A binder for this site on the DUF4304 domain-containing protein of Actinopolyspora has to cover a surface crowded with carboxylates, with exposed tryptophans, a short run of serines and a little positive charge among them. Charged groups give up water when they are buried and need polar partners in return, while indole rings offer broad nonpolar faces. The binder here is an antibody Fv. All structures and binding outcomes below are computational estimates, and none has been measured.

Target sequence: MGQAQDVLAEMLRDDVAPALRELGLKGSGKRYRLPSREYLAEIGIQSSLSSSSEWLKFTVNVSVIHRAGYKELRESRTHLPERPSPNTMYSTSCQWQQRLGKLVDGQDRWWVLDAEGESRQEVAADLVAAVRDAGLPALRARIEGAA

Starting Fv: VH: EVQLQQSGAELVKPGASVKLSCTASGFNITSYDIHWVKQRPEQGLEWIGRIYAGDGSIKYDPKFQGKATITADTSSNTAYLQLSSLTSEDTAVYYCARGVWMKYWGQGTTLTVSS VL: DIVLTQSQKFMSTSVGDRVSVTCKASQNVANLLAWYQQKPGQSPKALIYSATRRFSGVPDRFTGSGSGTDFTLTISNVQSEDLAEYFCQQIYEYPLTFGGGTKLEIK

Here is the predicted structure of the unmutated complex.
Amino acid sequence: MGQAQDVLAEMLRDDVAPALRELGLKGSGKRYRLPSREYLAEIGIQSSLSSSSEWLKFTVNVSVIHRAGYKELRESRTHLPERPSPNTMYSTSCQWQQRLGKLVDGQDRWWVLDAEGESRQEVAADLVAAVRDAGLPALRARIEGAA
Amino acid sequence: EVQLQQSGAELVKPGASVKLSCTASGFNITSYDIHWVKQRPEQGLEWIGRIYAGDGSIKYDPKFQGKATITADTSSNTAYLQLSSLTSEDTAVYYCARGVWMKYWGQGTTLTVSS
Amino acid sequence: DIVLTQSQKFMSTSVGDRVSVTCKASQNVANLLAWYQQKPGQSPKALIYSATRRFSGVPDRFTGSGSGTDFTLTISNVQSEDLAEYFCQQIYEYPLTFGGGTKLEIK
């Protein structure tokens, strides 16, 4: 694992996950869920691949999958994974997915971390605020409103 | 204090090679990307490539593959840019810069290729 | 390669004015764009990262805006020391690329 990947892992473990858990999300690392019997409602961190350890960029996906609909779809599309990813668009009516930046202000957004962690505090605060103010409300609307 | 000190101006003949240096102070060269950037008179800035001495990875703009060779010497805290088979098109100022956002720049090295 | 176009090669302004330098990307670069200032005879100096964020020590009269393909550097209350060439740069994908530059003249 590269040095920038270590910074990402540490930020998620120490700065982000605790804050997201206080907001009612479950999970760790790159994957968090809002508990629901009917829906798989998740936030996923999607990092780009890099040949360098010096810096990385990541974006965030917000995904709601109807559990029963997905299970039924898997019966006819057997290549679909048993555990779907919040970072994959499955092109089905049982899934809603959106980039977190789009939910915040309509713009695609990526966060950048360097191997020295110079932006770690800023990135963590921005990420938590975006989830609190846009991501989590969108998840709640989708699972509670039965959209 | 972070500084990048570049080697002095070069006057060279076509067909020769030259090796430019960029010595870091105030940080370890293994901790950040070091980029090389070319600027011709009245031209914009052209990214040549970068090295991350921490893992030895190097990336070039394809336009400079074969022309440029980027290396680093961690014991001297110095990055290098070697340019081969020089032509008048290589006459430019060459900068080194640190980090993904290129916050810190060297003072530049003027290379003149003249017959 | 991602092409960054700064359509205004030269701009003229006066002390105290507000001026905007534009940068258009040939494809979406999200917020992964920087702005640099280069005064005559000097190396570039970093102004803005992540499209809108000022580096420490950059006066707050310099403001970056935009996302996706259309970006703007705005200089409010222009000062005589702002005489420079301004470049945008993307870090969305390799090879990293710069805009062609905009020379700001102060009359």
């Amino acid at each position: 694992m590269g040095q920038a990947q270590d910074v990402l892992a540490e930020m998620l473990r120490d700065d982000v996950a605790p804050a997201l858990r206080e907001l009612g999300l479950k999970g760790s690392g790159k994957r968090y869920r809002l508990p629901s019997r009917e829906y798989l409602a998740e936030i996923g961190i999607q990092s780009s691949l890099s040949s360098s350890s010096e810096w990385l960029k990541f974006t965030v996906n917000v995904s709601v999958i109807h559990r029963a609909g997905y299970k039924e779809l898997r019966e006819s599309r057997t290549h679909l994974p048993e555990r779907p990813s919040p970072n994959t668009m499955y092109s089905t009516s049982c899934q809603w997915q959106q980039r977190l930046g789009k939910l915040v202000d309509g713009q695609d957004r990526w966060w950048v971390l360097d191997a020295e962690g110079e932006s770690r505090q800023e990135v963590a605060a921005d990420l938590v605020a975006a989830v609190r103010d846009a991501g989590l409300p969108a998840l709640r609307a989708r699972i509670e409103g039965a959209a | 204090e972070v500084q990048l000190q570049q080697s002095g101006a070069e006057l060279v003949k076509p067909g020769a090679s030259v090796k430019l240096s960029c010595t870091a102070s105030g940080f370890n060269i293994t901790s950040y990307d070091i980029h090389w950037v070319k600027q011709r008179p009245e031209q914009g800035l052209e990214w040549i490539g970068r090295i991350y001495a921490g893992d030895g990875s190097i990336k070039y703009d394809p336009k400079f593959q074969g022309k440029a060779t980027i290396t680093a010497d961690t014991s001297s805290n110095t990055a290098y840019l070697q340019l081969s088979s020089l032509t008048s098109e290589d006459t430019a100022v060459y900068y080194c810069a640190r980090g993904v956002w290129m916050k810190y720049w060297g003072q530049g090295t003027t290379l003149t290729v003249s017959s | 390669d991602i092409v960054l176009t700064q359509s205004q090669k030269f701009m003229s302004t006066s002390v105290g004015d507000r001026v905007s330098v534009t940068c258009k990307a040939s494809q979406n670069v999200a917020n992964l764009l920087a702005w640099y200032q280069q005064k005559p005879g000097q190396s570039p100096k970093a102004l803005i990262y992540s499209a809108t964020r000022r580096f420490s020590g950059v006066p707050d009269r310099f403001t970056g805006s935009g996302s996706g393909t259309d970006f703007t550097l705005t200089i409010s209350n222009v000062q005589s020391e702002d005489l420079a060439e301004y470049f945008c740069q993307q870090i969305y994908e390799y090879p990293l690329t710069f805009g062609g530059g905009t020379k700001l003249e102060i009359k």

Antibody residues carry the prefix H: or L: for the heavy or light chain, and target residues have no prefix. Numbering is sequential along each chain and follows no antibody scheme.

In the starting model, the heavy chain meets the target's loop residues S53, E54, E116 and E118, and both chains touch W55 on a strand. The light chain also covers strand residue K57 and the loop from Q107 to W110, and reaches the helical residues E122 and D126. Each mutant is made from the running best, initially the starting design, and compared with it.

H:Y52→R, in CDR-H2, comes out far behind in the prediction. The tyrosine lies against S53 and E54. Arginine might seem a natural partner for that glutamate, but it trades a flat ring for a long, flexible chain. The mutant yields no reliable pose, so it is only an inference that the ring's packing is what it misses.

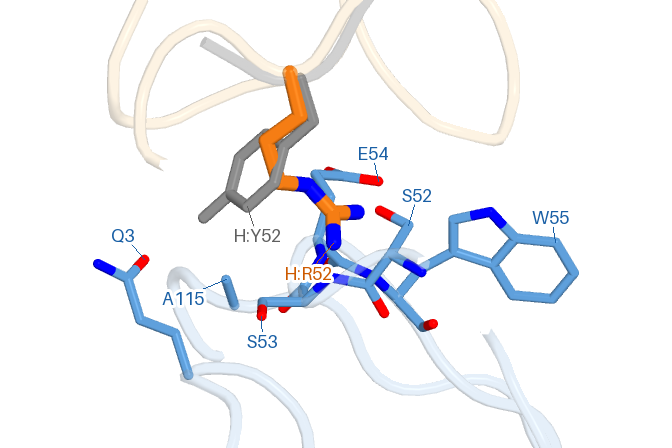
H:Y52→R overlaid on the earlier design's pose near S53, E54 and W55, with the old side chain gray, the new one orange and target residues blue. Throughout, dashed lines are the polar contacts of just the one model drawn; the text counts only contacts that most of the models share.

H:Y32→F, in CDR-H1, ranks much lower. The tyrosine rests against E116 and E118 and hydrogen-bonds to E118. Phenylalanine keeps the ring but lacks the hydroxyl. Losing that bond may matter in this background, though the complex is too uncertain to confirm it.

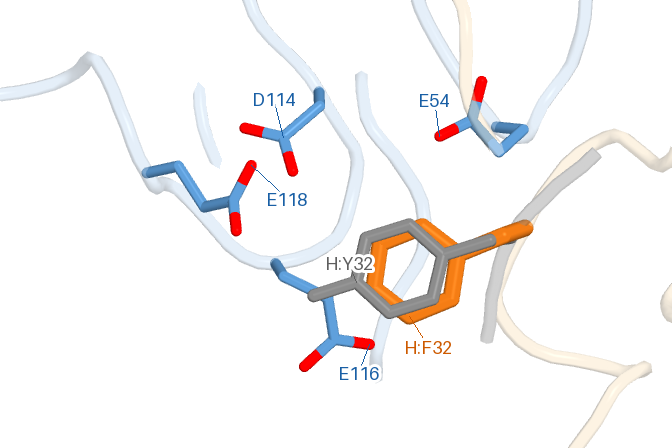
H:Y32→F with target residues E54, D114, E116 and E118.

The CDR-L1 mutation L:L32→I is expected to reduce affinity sharply. Leucine sits against K57 and W110. Isoleucine is the same size but branches closer to the backbone, which could spoil a snug fit. No dependable pose is available to test that idea.

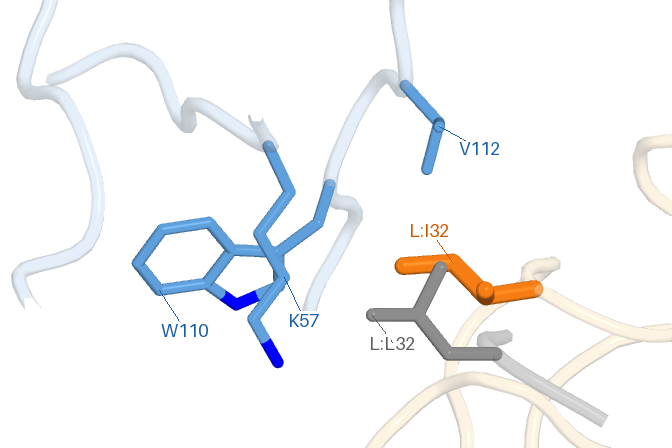
L:L32→I beside K57, W110 and V112.

With H:D55→N, in CDR-H2, the design falls far behind in the prediction. The aspartate hydrogen-bonds to S53. Asparagine has nearly the same shape but is neutral and generally a weaker acceptor, so the serine may prefer a carboxylate even on this acidic target. The mutant's own contacts cannot be placed with confidence.

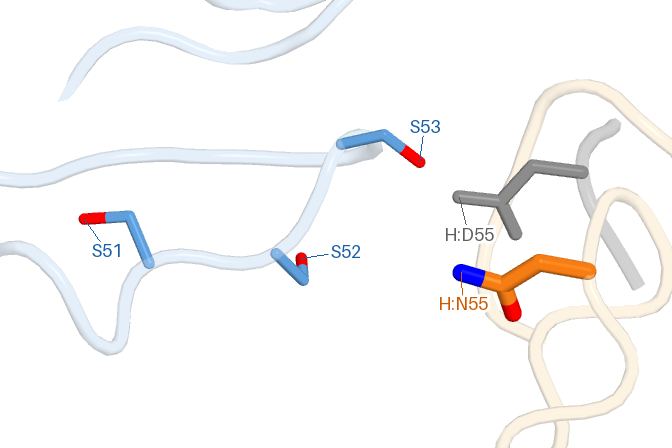
H:D55→N and the target serines S51, S52 and S53.

L:A30→R, in CDR-L1, ranks far lower. The alanine's methyl group touches D108, which an arginine could in principle pair with. The model settles on no convincing arrangement, however, and one possibility is that the loop lies too close to the target to admit a long side chain.

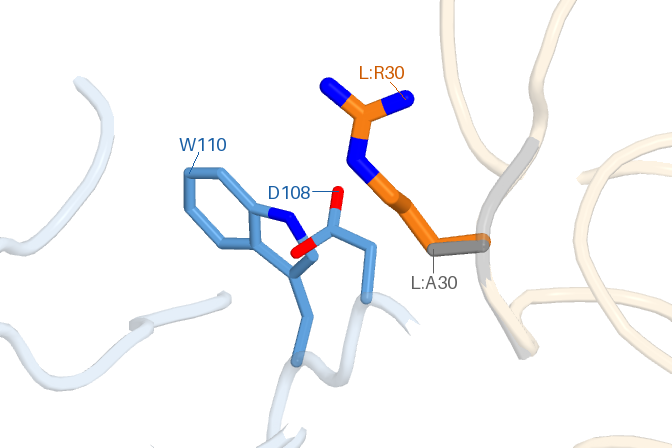
L:A30→R superimposed on the earlier design's pose, next to D108 and W110.

H:H35→R, in CDR-H1, comes out ahead in the prediction. The histidine has no consistent contact with the target, and the arginine only grazes W55, while the hydrogen bond from L:N28 to D108 disappears. These contacts do not explain the gain, although added positive charge facing an acidic surface may contribute. This mutant becomes the running best.

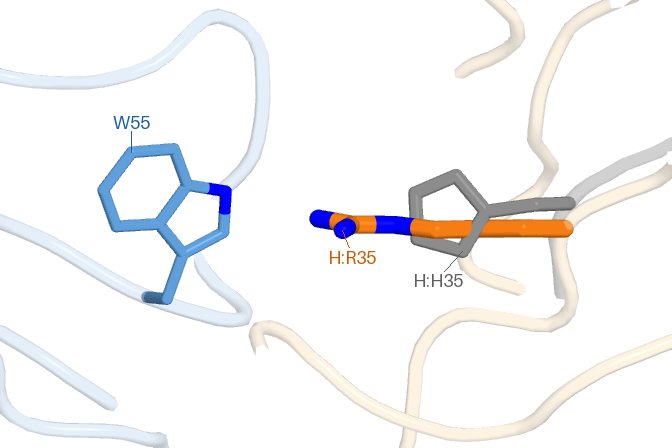
H:H35→R with target residue W55.

H:D33→A, also in CDR-H1, is expected to enhance affinity. The aspartate presses against E54, putting like charges side by side. Alanine keeps the packing without the charge, and both H:R35 and H:R50 now form salt bridges with E54. Further away, L:Y49 gains packing against E122 and L:S67 loses a hydrogen bond to the D108 backbone. The likely explanation is that removing the acid relieves repulsion and lets the arginines engage the glutamate. The running best now carries H:H35→R + H:D33→A.

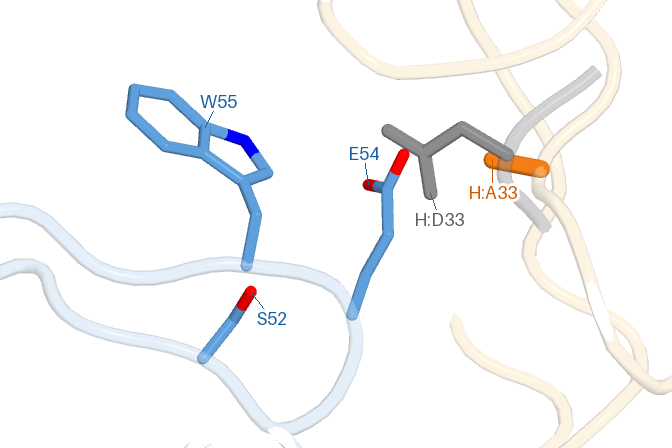
H:D33→A near S52, E54 and W55.

L:A30→N ranks much lower than the running best. Where alanine simply touches D108, asparagine hydrogen-bonds to it and lies against W110. Other contacts appear too, including L:L32 with V112 and L:S67 with Q107. Across the interface, though, H:S31 leaves E116, and both H:Y52 and H:D55 lose their hold on S53. Taken with the arginine result, this suggests that a larger side chain here shifts the whole Fv, at a cost that a local hydrogen bond does not repay.

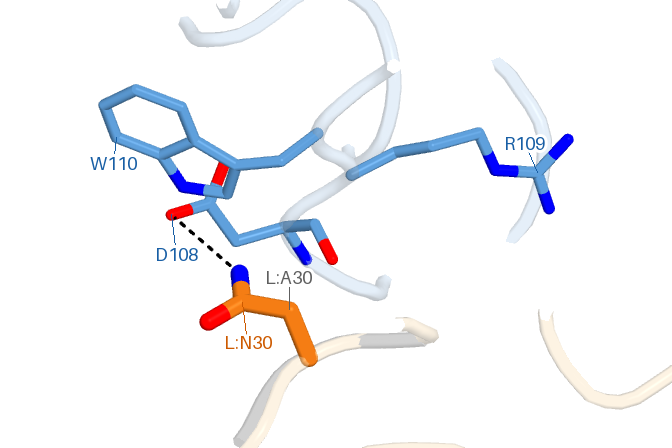
L:A30→N alongside D108, R109 and W110.

For H:Y32→W, the prediction is essentially unchanged. The indole keeps the packing against E116 and E118 and extends to D114, but the tyrosine's hydrogen bond to E118 goes, as does the salt bridge between H:R98 and E118. L:S67 regains its bond to the D108 backbone. Gains and losses may roughly cancel, and the running best keeps tyrosine.

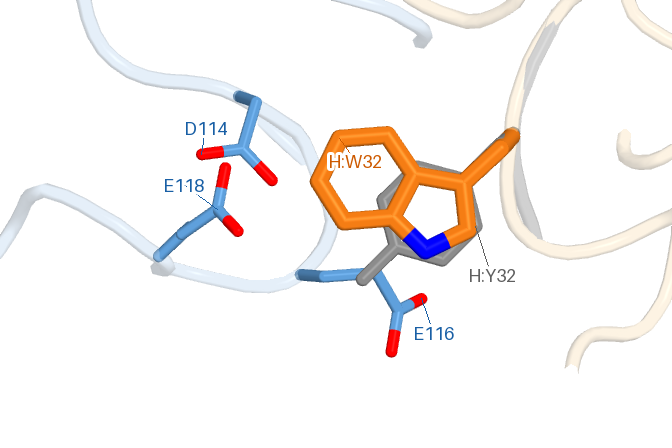
H:Y32→W facing D114, E116 and E118.

H:Y52→H is expected to reduce affinity greatly. Histidine still touches E54 but no longer covers S53 as tyrosine does. The light chain's contacts change as well: L:A30 moves from D108 to W110, L:Y92 comes against K57, and L:R53 loses its packing on E122. Since both arginine and the smaller imidazole fare poorly, this position appears to need the size and shape of the tyrosine ring.

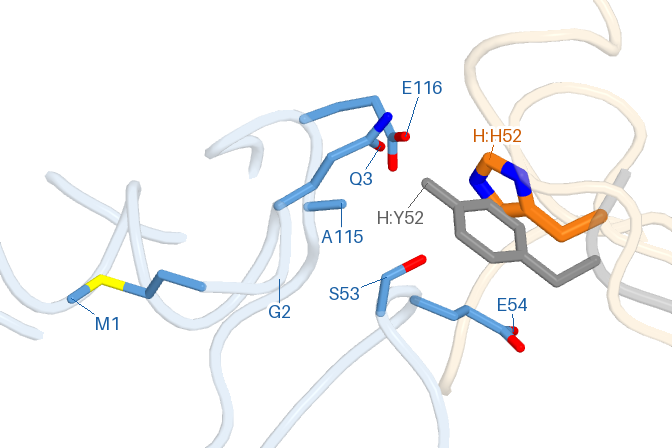
H:Y52→H among Q3, S53, E54, A115 and E116.

L:N31→W, in CDR-L1, lands far behind in the prediction. The asparagine lies along R109 and hydrogen-bonds to the backbone of W110. A backbone partner allows little freedom in distance or angle, and a bulky indole probably cannot take over the amide's role. That remains an inference, as the mutant has no trustworthy pose.

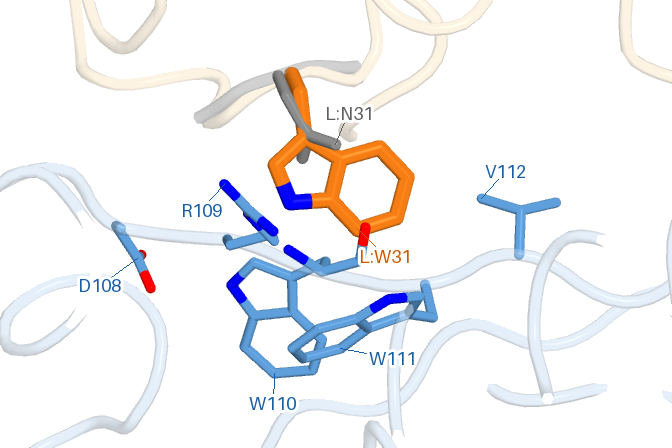
L:N31→W laid over the earlier design's pose, by the target segment D108 to V112.

H:G99→Y, in CDR-H3, ranks lower. Glycine only brushes E54, whereas tyrosine reaches D114 and E118. The added contact does not account for the decline. The ring may shield those carboxylates from water without giving them a polar partner, or the loop may depend on glycine's backbone freedom.

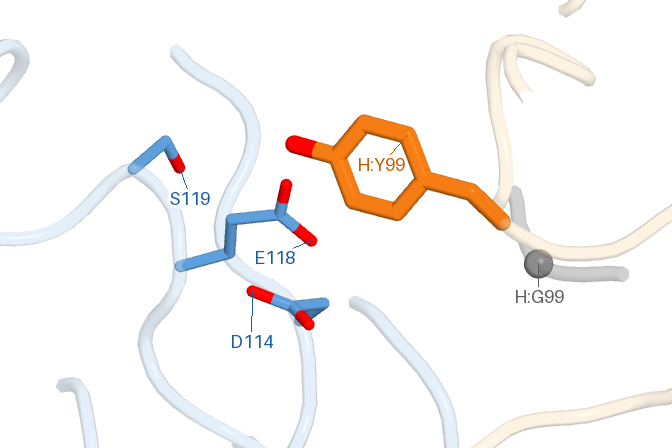
H:G99→Y with D114, E118 and S119.

H:Y32→F, now made on the design carrying H:H35→R + H:D33→A, ranks about level with the running best and is not kept. Phenylalanine preserves the packing against E116 and E118 and gives up the hydrogen bond to E118. The same mutation ranked far lower in the starting design, so the hydroxyl's value seems to depend on context. Perhaps the salt bridges at E54 now steady the heavy chain enough to make it dispensable.

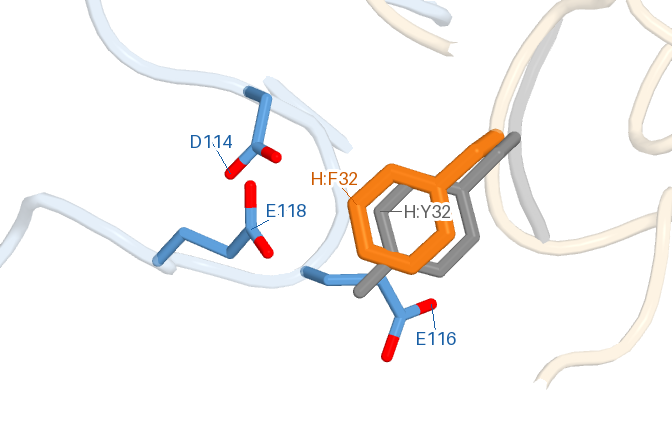
H:Y32→F against D114, E116 and E118.

L:Y92→W, in CDR-L3, moves ahead in the prediction. Tyrosine engages K57 through a backbone hydrogen bond. Tryptophan retains that bond and adds packing against K57 and W110, where a broad indole plausibly suits both the lysine's long chain and the neighboring ring. In addition, L:A30 comes against W110, H:R50 hydrogen-bonds to S52, and H:D55 bonds to the S53 backbone. The mutation joins the running best.

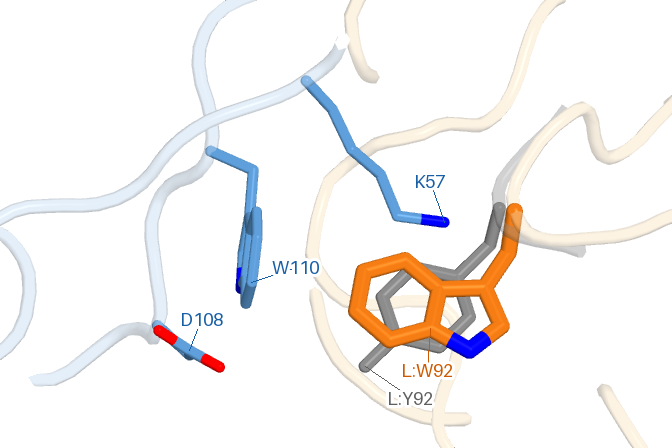
L:Y92→W near K57, D108 and W110.

H:R50→L, in CDR-H2, makes little difference to the ranking. The arginine hydrogen-bonds to S52 and forms a salt bridge with E54, while leucine makes only glancing contact with E54. H:V100 gains packing against E54, and L:L32 loses it against W110. Possibly H:R35 is enough to balance the glutamate's charge. The running best keeps H:R50.

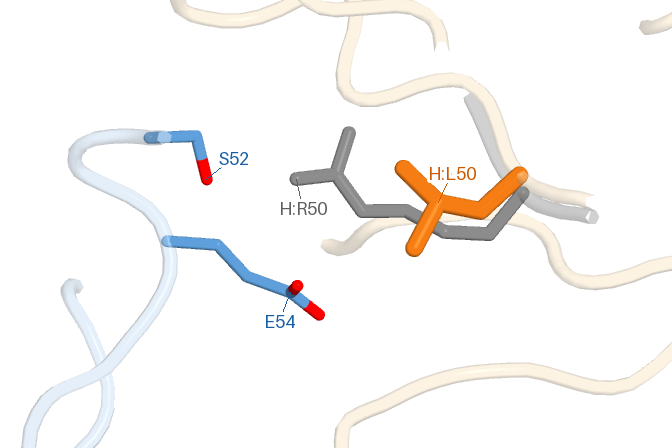
H:R50→L beside S52 and E54.

The best design overall is H:D33→A + H:H35→R + L:Y92→W. It ranks far higher than the starting design, and its interface is predicted with confidence.

Its sequence: VH: EVQLQQSGAELVKPGASVKLSCTASGFNITSYAIRWVKQRPEQGLEWIGRIYAGDGSIKYDPKFQGKATITADTSSNTAYLQLSSLTSEDTAVYYCARGVWMKYWGQGTTLTVSS VL: DIVLTQSQKFMSTSVGDRVSVTCKASQNVANLLAWYQQKPGQSPKALIYSATRRFSGVPDRFTGSGSGTDFTLTISNVQSEDLAEYFCQQIWEYPLTFGGGTKLEIK

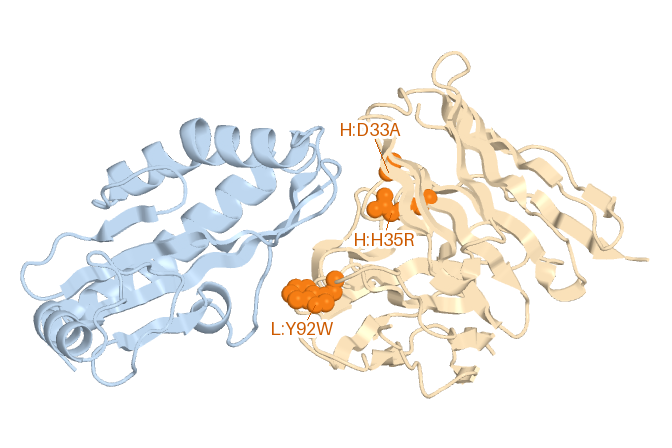
The whole final complex, with the target pale blue, the binder pale orange and the side chains that differ from the start as orange spheres.

Around E54, the predictions favor a small neutral residue at H:33, arginine at H:35 and tyrosine at H:52, with aspartate at H:55 to bond with S53. Over K57 and W110, they favor tryptophan at L:92 and leucine at L:32, together with a small side chain at L:30 and asparagine at L:31 to meet the target's backbone. Glycine is preferred to tyrosine at H:99. Once H:33 and H:35 are changed, H:32 accepts any of the three aromatic residues tried, and in the best design H:50 tolerates leucine.

The modelled interface also pairs H:R98 with E118 and L:R53 with E122 and D126, and places H:V100, L:I91 and L:Y94 against W55, though none of these positions is mutated here. The predictions argue against an acid next to E54, extra bulk at L:30 or L:31, and even conservative swaps at L:32 or H:55. They also give no support to adding arginine wherever a carboxylate is near: positive charge is favored at H:35, but not in place of the close packing at H:52 or L:30.